# Nanobody substitutions against a Methanoregula primase/NTPase domain protein

A tryptophan stands out on one helix of the target, among aromatic, aliphatic and acidic neighbours. The target is a DNA primase/nucleoside triphosphatase C-terminal domain-containing protein from Methanoregula, possibly a single domain of it, and the binder is a nanobody (VHH).

Target sequence: MRLSAMYPLDIIQEQEKRIQSLEKELTELRQGLAAVHDYFLQIRAQADEQSISAEINLGIVRPLKEDDAEFEGIWDFHEKMLVSDPKGTVPLDIMYDTYAQFCRKSNKKPVDKDAFEYLLPQMENPRPVVFRGKWQGCRFR

Starting nanobody: QLQLVESGGGLVQAGGSMRLSCAASRNSFPKFMGWHRQAPGKQRELVAKIFLQYTKYADSVKGRFTISRDNTKNTVYLQMNSLKVEDTAVYYCAAKISASGPPYWGQGTQVTVSS

Folding the sequences together gives this model.
Amino acid sequence: MRLSAMYPLDIIQEQEKRIQSLEKELTELRQGLAAVHDYFLQIRAQADEQSISAEINLGIVRPLKEDDAEFEGIWDFHEKMLVSDPKGTVPLDIMYDTYAQFCRKSNKKPVDKDAFEYLLPQMENPRPVVFRGKWQGCRFR
Amino acid sequence: QLQLVESGGGLVQAGGSMRLSCAASRNSFPKFMGWHRQAPGKQRELVAKIFLQYTKYADSVKGRFTISRDNTKNTVYLQMNSLKVEDTAVYYCAAKISASGPPYWGQGTQVTVSS
């Protein structure tokens, strides 16, 4: 019987159990988040259809949310200037000022800061999120 | 590789309503989608576009047409109400997969509004 081999194997087996448990929890959380996301999308789509139907039935024609044609500038900024970095952070003011400067160089009007903070987290690879006054999960290229 | 499949066009009387659909054939739903139209002898013009939750409409359709999207079905819709004869055109679905790249187009669907 090899005591040294048996001791390290016990540690490895315990860590493998911990990994499997964490993977199960992560999978359950991911599935739950996806379900909540899908539910919100369905509710929004239904509410938009009900609002349109009510306005049509009353003979009132109202535009839905109007957007500046320059919202494409946020998409362009995200594609060209940001990269995923799980440990990366960018201060709020630096991010917006860099975005605004990027738009000026492209002869585009930037959206205001509130709209920028609402829109940027809805993009992917990276998906920046604000935490403790900083954008998390990204860095400048 | 992105394919856009349009449906819902046809003949409708003035004052009527019609809904166009455009399904995208990819795993990821394009962030930018829209509808354009081209009447006989005229240039293709923007009707409506959607970027995430934000929309923009041509002045001629504002208040009558509504663009919406269903991210779970990778589908964008154009609800057209209070249709006029001048809305008669071929309607094209468009999508972009990059901010600076060219749009992808559907084959178009005919909408004919009769008086």
């Amino acid at each position: 019987m090899r005591l040294s081999a048996m001791y390290p194997l016990d540690i490895i087996q315990e860590q493998e159990k911990r990994i499997q448990s964490l993977e199960k929890e992560l999978t359950e959380l991911r599935q739950g988040l996806a379900a909540v996301h899908d539910y919100f999308l369905q509710i929004r789509a239904q509410a938009d259809e009900q609002s349109i139907s009510a306005e049509i039935n009353l003979g009132i024609v109202r535009p839905l949310k109007e957007d500046d044609a320059e919202f494409e500038g946020i998409w362009d900024f995200h594609e060209k200037m940001l990269v995923s970095d799980p440990k990366g952070t960018v201060p709020l003011d630096i991010m917006y000022d860099t975005y605004a400067q990027f738009c000026r160089k492209s002869n585009k009007k930037p959206v205001d800061k509130d709209a920028f903070e609402y829109l940027l987290p809805q993009m992917e690879n990276p998906r920046p999120v604000v935490f403790r006054g900083k954008w998390q999960g990204c860095r400048f290229r | 590789q992105l394919q856009l499949v349009e449906s819902g066009g046809g003949l409708v009387q003035a004052g009527g309503s019609m809904r166009l659909s455009c399904a995208a054939s990819r795993n990821s739903f394009p962030k930018f989608m829209g509808w354009h139209r081209q009447a006989p002898g005229k240039q293709r013009e923007l009707v409506a576009k959607i970027f995430l939750q934000y929309t923009k409409y041509a002045d001629s359709v504002k208040g009558r047409f509504t663009i919406s999207r269903d991210n779970t079905k990778n589908t964008v819709y154009l609800q057209m109400n209070s249709l006029k004869v001048e809305d008669t055109a071929v309607y094209y679905c468009a999508a972009k997969i990059s901010a600076s790249g060219p749009p992808y187009w559907g084959q178009g669907t005919q909408v004919t509004v009769s008086s």

Every statement about binding here, like every structure, comes from computation rather than experiment. Residues are numbered sequentially along each chain, not by an antibody scheme. Each step makes substitutions in the parent, the best nanobody so far, and is compared with it.

## Step 1: L52→G

Here L52→G is examined, and predicted binding to the target is diminished by it. The substitution removes a hydrophobic side chain from CDR2 and makes the backbone more flexible. Neither the starting nanobody nor the variant can be placed reliably on the target, so contacts cannot explain the difference. L52 stays.

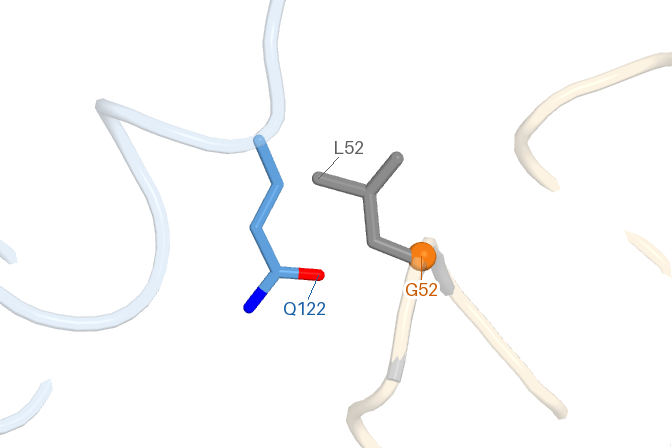
L52→G near target Q122, with the old side chain in gray, the new residue in orange and the target's residues in blue. In every panel, a dashed line is a polar contact in that particular model; the description keeps to bonds found in a majority of the models.

## Step 2: F32→L + L52→I + I97→E

With F32→L + L52→I + I97→E, the modelled association with the target seems to improve, and a defined pose emerges. In CDR1, L32 rests against target F71 and W75. In CDR2, I52 meets target Q122 and M123, while E97 in CDR3 only grazes target W75. The aliphatic side chains plausibly suit this largely nonpolar surface, but no single substitution can take the credit. All three are carried forward.

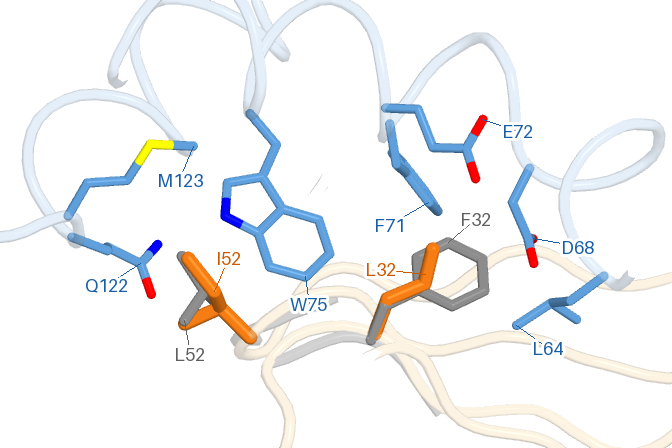
F32→L and L52→I, with target residues including F71, W75, Q122 and M123.

## Step 3: I52→A + Q53→R + P103→S

After I52→A + Q53→R + P103→S, the binder is predicted to hold the target more loosely than the parent does. Binder position 52 trades target Q122 and M123 for E124. R53, replacing a glutamine that skimmed target Y118 and Q122, forms a salt bridge with target E124 but lies against the like-charged R127. In CDR3, S103 gives up the proline's contact with target L64.

The pose shifts, taking binder L32 and K49 off target F71 and breaking the hydrogen bond from K49 to the backbone of target D67. The new charge pair apparently cannot repay these losses, and the parent stays.

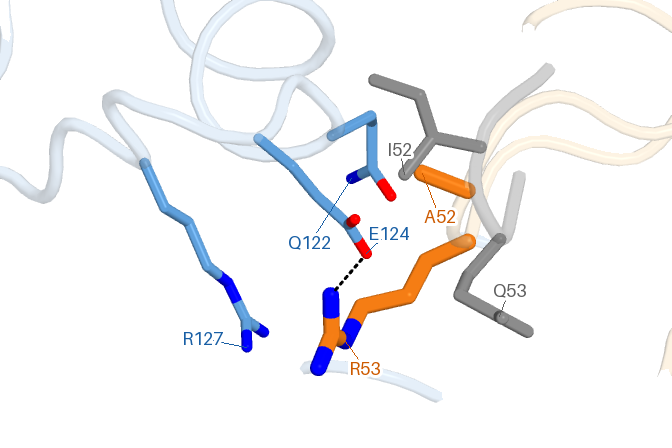
I52→A and Q53→R beside target Q122, E124 and R127.

## Step 4: L32→R + Y54→M + K56→N

The L32→R + Y54→M + K56→N substitutions sharply reduce predicted affinity, leaving no dependable pose. In the parent, L32 covers target F71 and W75. In its CDR2, Y54 nestles among target F71, A115, Y118 and L119, and K56 pairs with target E70 while touching F71. Putting a charge into a nonpolar contact, removing a ring and losing a salt bridge could each do harm. None is kept.

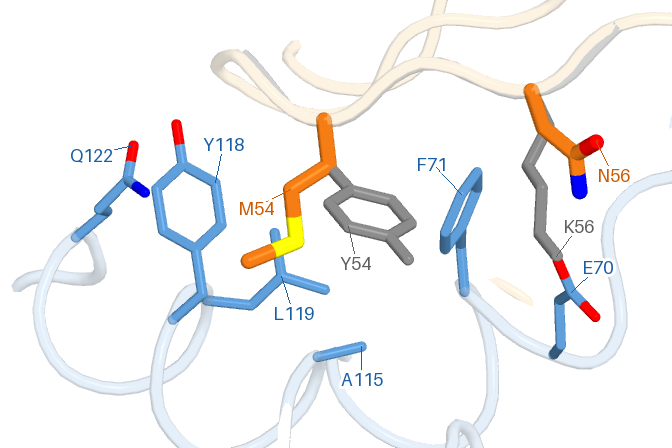
Y54→M and K56→N, with target E70, F71, A115, Y118, L119 and Q122.

## Step 5: K56→R

Here K56→R is examined, and computed binding is enhanced by it. Like the lysine, the arginine lies against target E70 and F71 and forms a salt bridge with E70. The pose shifts, and binder K49 loses its hydrogen bond to the backbone of target D67. The contacts offer no clear reason for the gain, though a flat guanidinium group may fit better beside both a carboxylate and a ring. R56 joins the parent.

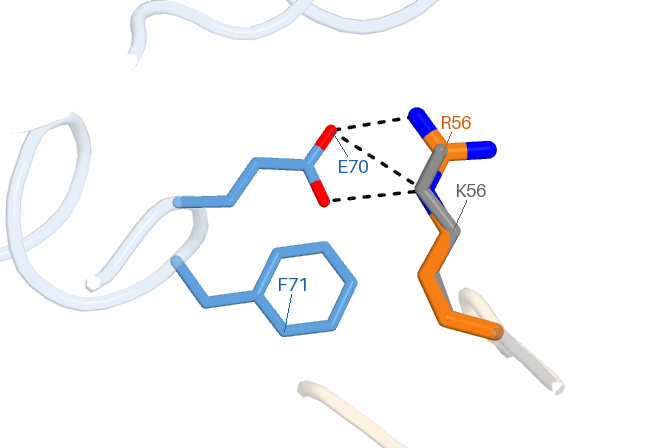
K56→R beside target E70 and F71.

## Step 6: E97→K

With E97→K, the predicted association seems to hold. Either side chain only brushes target W75, and a salt bridge gained between binder K49 and target D68 brings no evident benefit. Tolerance of a charge reversal suggests that this CDR3 position is peripheral. The parent keeps E97.

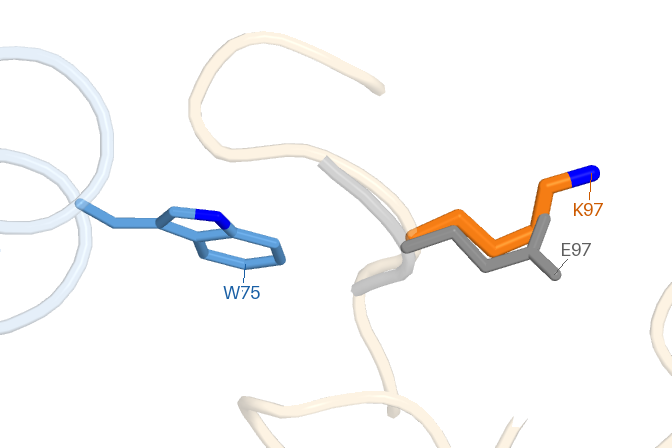
E97→K near target W75.

## Step 7: Q53→D

After Q53→D, the binder is expected to hold the target more tightly than the parent does. The glutamine made only glancing contact with target Y118, whereas the aspartate sits against it and forms a hydrogen bond. A short side chain with a carboxylate is a good partner for a tyrosine hydroxyl, which probably explains the gain. D53 is carried forward.

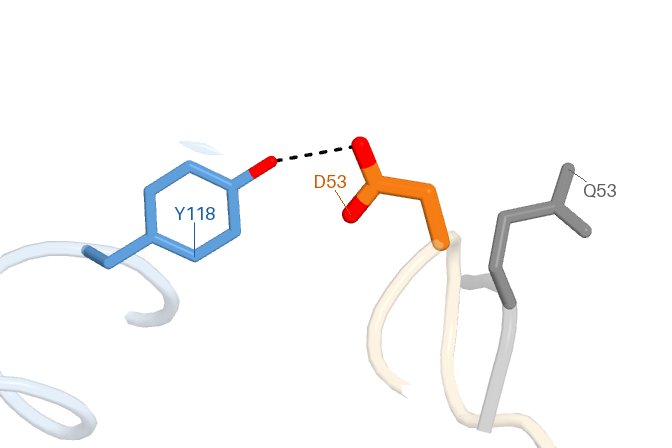
Q53→D beside target Y118.

## Step 8: K49→S

The K49→S substitution greatly reduces computed affinity, and the binder no longer has a well-defined placement. At the start of CDR2, K49 forms a salt bridge with target D67 and leans on target F71. Serine has neither the charge for the acidic loop nor the long hydrocarbon stem for the ring, so it likely loses both roles. K49 stays.

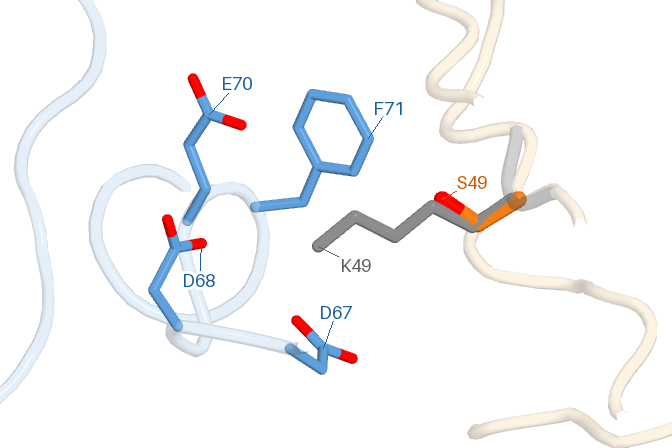
K49→S, with target D67, D68, E70 and F71.

## Step 9: S100→N

Here S100→N is examined, and predicted binding is essentially unaffected. The CDR3 serine scarcely reaches target K80, while the asparagine, in a shifted pose, forms hydrogen bonds to target D76 and K108. Such bonds may add little if they merely replace bonds to water. The parent keeps S100.

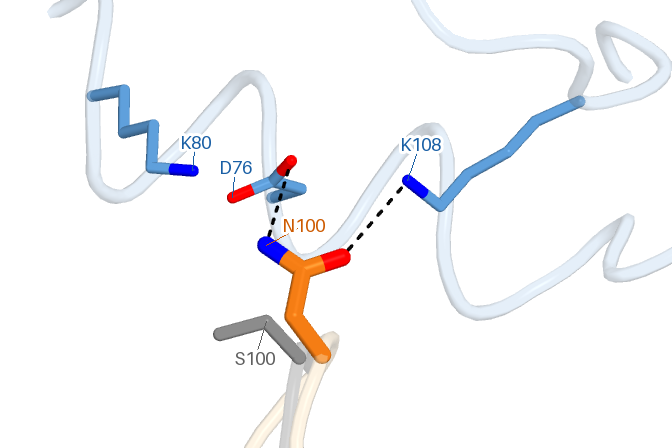
S100→N among target D76, K80 and K108.

## Step 10: F29→I

With F29→I, the modelled association seems unchanged. Neither the aromatic nor the branched side chain makes lasting contact with the target from this CDR1 position, which fits the neutral result. F29 stays.

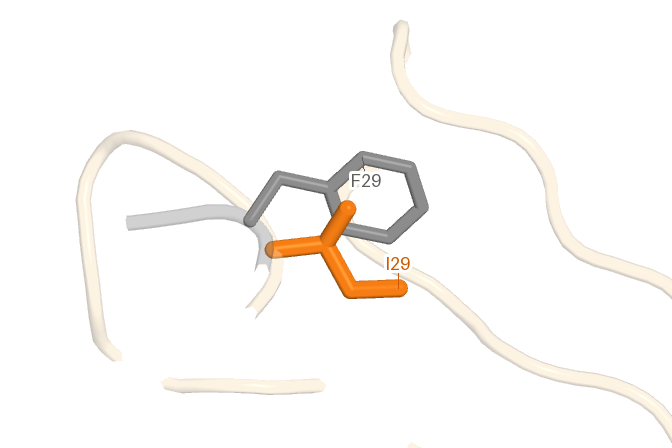
F29→I, with no target residue near enough to draw.

## Step 11: F51→L + D53→F + R56→I

After F51→L + D53→F + R56→I, the binder is predicted to hold on far more loosely than the parent, with no reliable pose. In the parent's CDR2, F51 fits among target F71, W75, L119 and M123, a hydrophobic patch that leucine may fill less well. F53 cannot reproduce the aspartate's hydrogen bond to target Y118, and I56 cannot form a salt bridge with target E70. Their shares of the loss cannot be separated, and all are dropped.

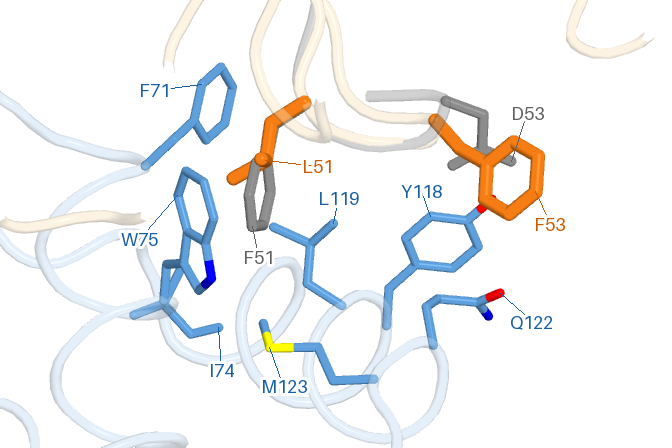
F51→L and D53→F, with target residues including F71, W75, Y118, L119 and M123.

## Step 12: K96→E + S98→T + S100→D

The K96→E + S98→T + S100→D substitutions, all in CDR3, strongly reduce predicted affinity. Binder K96 forms a salt bridge with target E72. Its replacement touches target L64, K65, E72 and W75, but sets acid against acid at E72. T98 grazes target W75 as the serine does, and D100 pairs with target K80 while sitting near the like-charged D76.

As the pose shifts, binder K31 leaves target W75, binder Y54 leaves target Y118, and binder K49 loses its bridge to target D67. Repulsion from the acidic helix is a plausible cause, though no substitution is isolated. The parent stays.

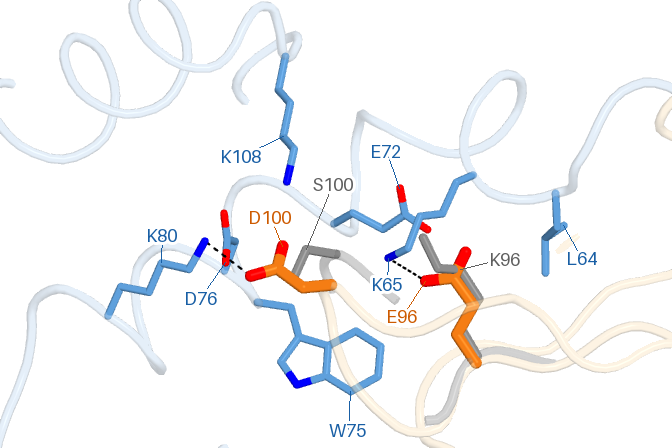
K96→E and S100→D, with target residues including E72, W75, D76 and K80.

## Step 13: S100→R

Here S100→R is examined, and computed binding is about the same. In a shifted pose, the arginine reaches target D76 and K80, forming a salt bridge with the first while bringing like charge close to the second. Attraction and repulsion may roughly cancel. The parent keeps S100.

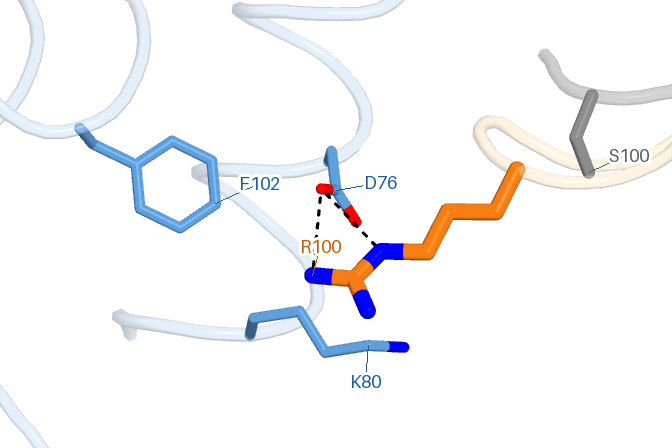
S100→R near target D76, K80 and F102.

## Step 14: T55→G

With T55→G, the predicted association seems to improve. The threonine has no persistent target contact, and the glycine only skims target F71, so direct contacts do not explain the gain. The pose shifts, and one possibility is that removing a β-branched side chain lets CDR2 settle more comfortably. G55 joins the parent.

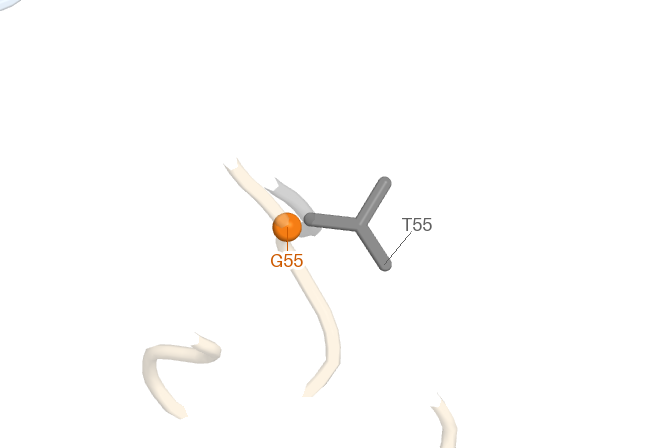
T55→G, with no target residue near enough to draw.

## Step 15: D53→Q + R56→K + E97→I

After D53→Q + R56→K + E97→I, which restores the starting residues at these positions, the modelled binder holds on more loosely than the parent. Q53 loses the hydrogen bond to target Y118. K56 keeps the contacts with target E70 and F71, and I97 remains at the fringe of target W75.

In the shifted pose, binder K49 exchanges a salt bridge with target D68 for one with E70, and binder K96 gains contact with target W75. The decline is consistent with undoing steps 5 and 7. The parent stays.

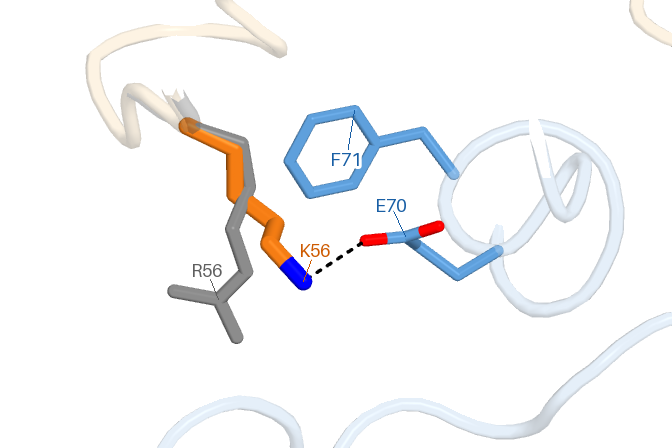
R56→K beside target E70 and F71.

## Step 16: D53→L

The D53→L substitution greatly reduces expected affinity. Leucine resembles aspartate in shape, but its side chain cannot form hydrogen bonds. The pose shifts, and L53 only brushes target Y118 and Q122. Together with step 7, this suggests that the position depends on a well-placed polar partner for target Y118. D53 stays.

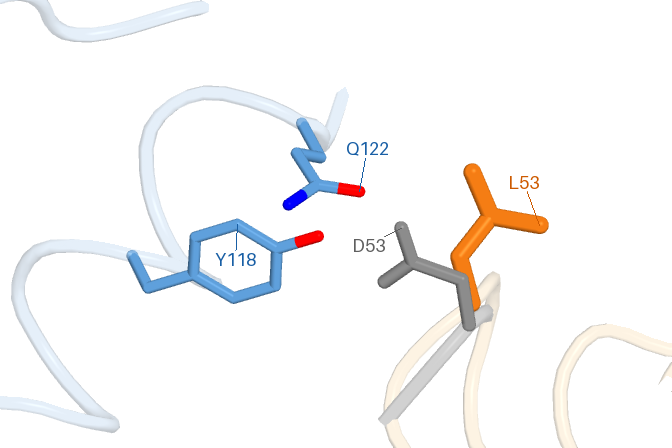
D53→L near target Y118 and Q122.

## Step 17: I50→T

Here I50→T is examined, and predicted binding is diminished by it. Both residues make only marginal contact with target F71, so the contacts leave the loss unexplained. The pose shifts, perhaps because isoleucine supports CDR2 between binder K49 and F51 better than the smaller, polar threonine does. I50 stays.

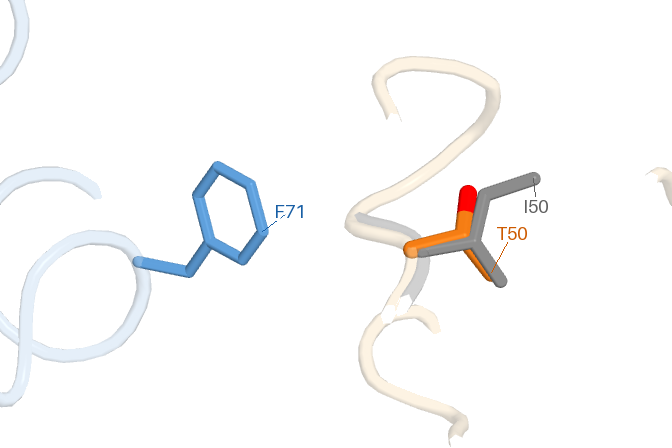
I50→T near target F71.

## Step 18: G55→A

With G55→A, the computed association seems to hold. Alanine, like glycine, just grazes target F71. This suggests that the gain in step 14 comes from removing threonine rather than from a backbone shape open only to glycine. The parent keeps G55.

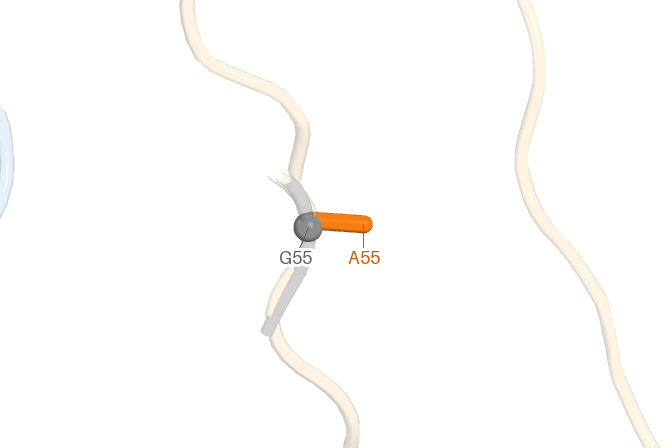
G55→A, with no target residue near enough to draw.

## The resulting design

The best design is the parent made in step 14. It carries F32→L + L52→I + Q53→D + T55→G + K56→R + I97→E, has a confidently modelled interface, and is predicted to bind far better than the starting nanobody.

Final nanobody: QLQLVESGGGLVQAGGSMRLSCAASRNSFPKLMGWHRQAPGKQRELVAKIFIDYGRYADSVKGRFTISRDNTKNTVYLQMNSLKVEDTAVYYCAAKESASGPPYWGQGTQVTVSS

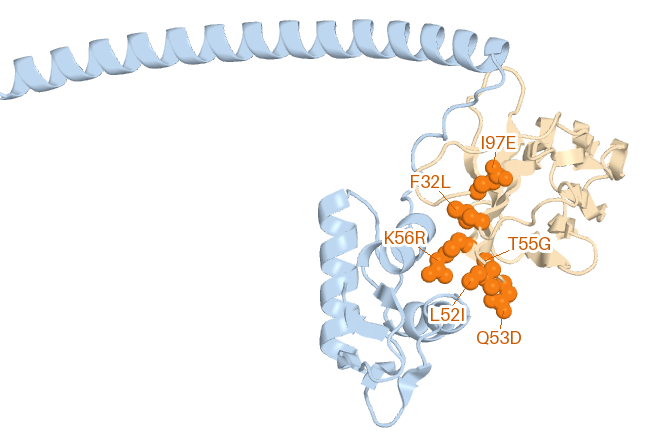
The whole final complex, with the target in pale blue, the binder in pale orange and side chains that differ from the start as orange spheres.

## What this target wants from a binder

The predictions favor hydrophobic cover over target F71 and W75 and the neighbouring helix, mostly from CDR2. Binder F51 contacts target F71, I74, W75, L119 and M123, and binder Y54 spans target F71, A115, Y118 and L119. Around these rings, the aliphatic L32 meets target F71, E72 and W75, and I52 meets target Q122. Binder K31 and A99 add cover on target W75. Support for these choices comes from contacts and grouped substitutions, so their individual worth is uncertain.

Along the acidic rim, the predictions favor long, positive side chains: binder K49 for target D67 and D68, binder R56 in preference to lysine for target E70, and binder K96 for target E72. They also favor aspartate at binder position 53 to hydrogen-bond with target Y118, glycine or alanine at binder position 55, and isoleucine over threonine at 50.

They disfavor serine at binder position 49 and a nonpolar residue at 53, and, less certainly, arginine at 32 or an acid at 96. The single substitutions tried at binder positions 29, 97 and 100 leave predicted binding about the same, even when they add polar contacts.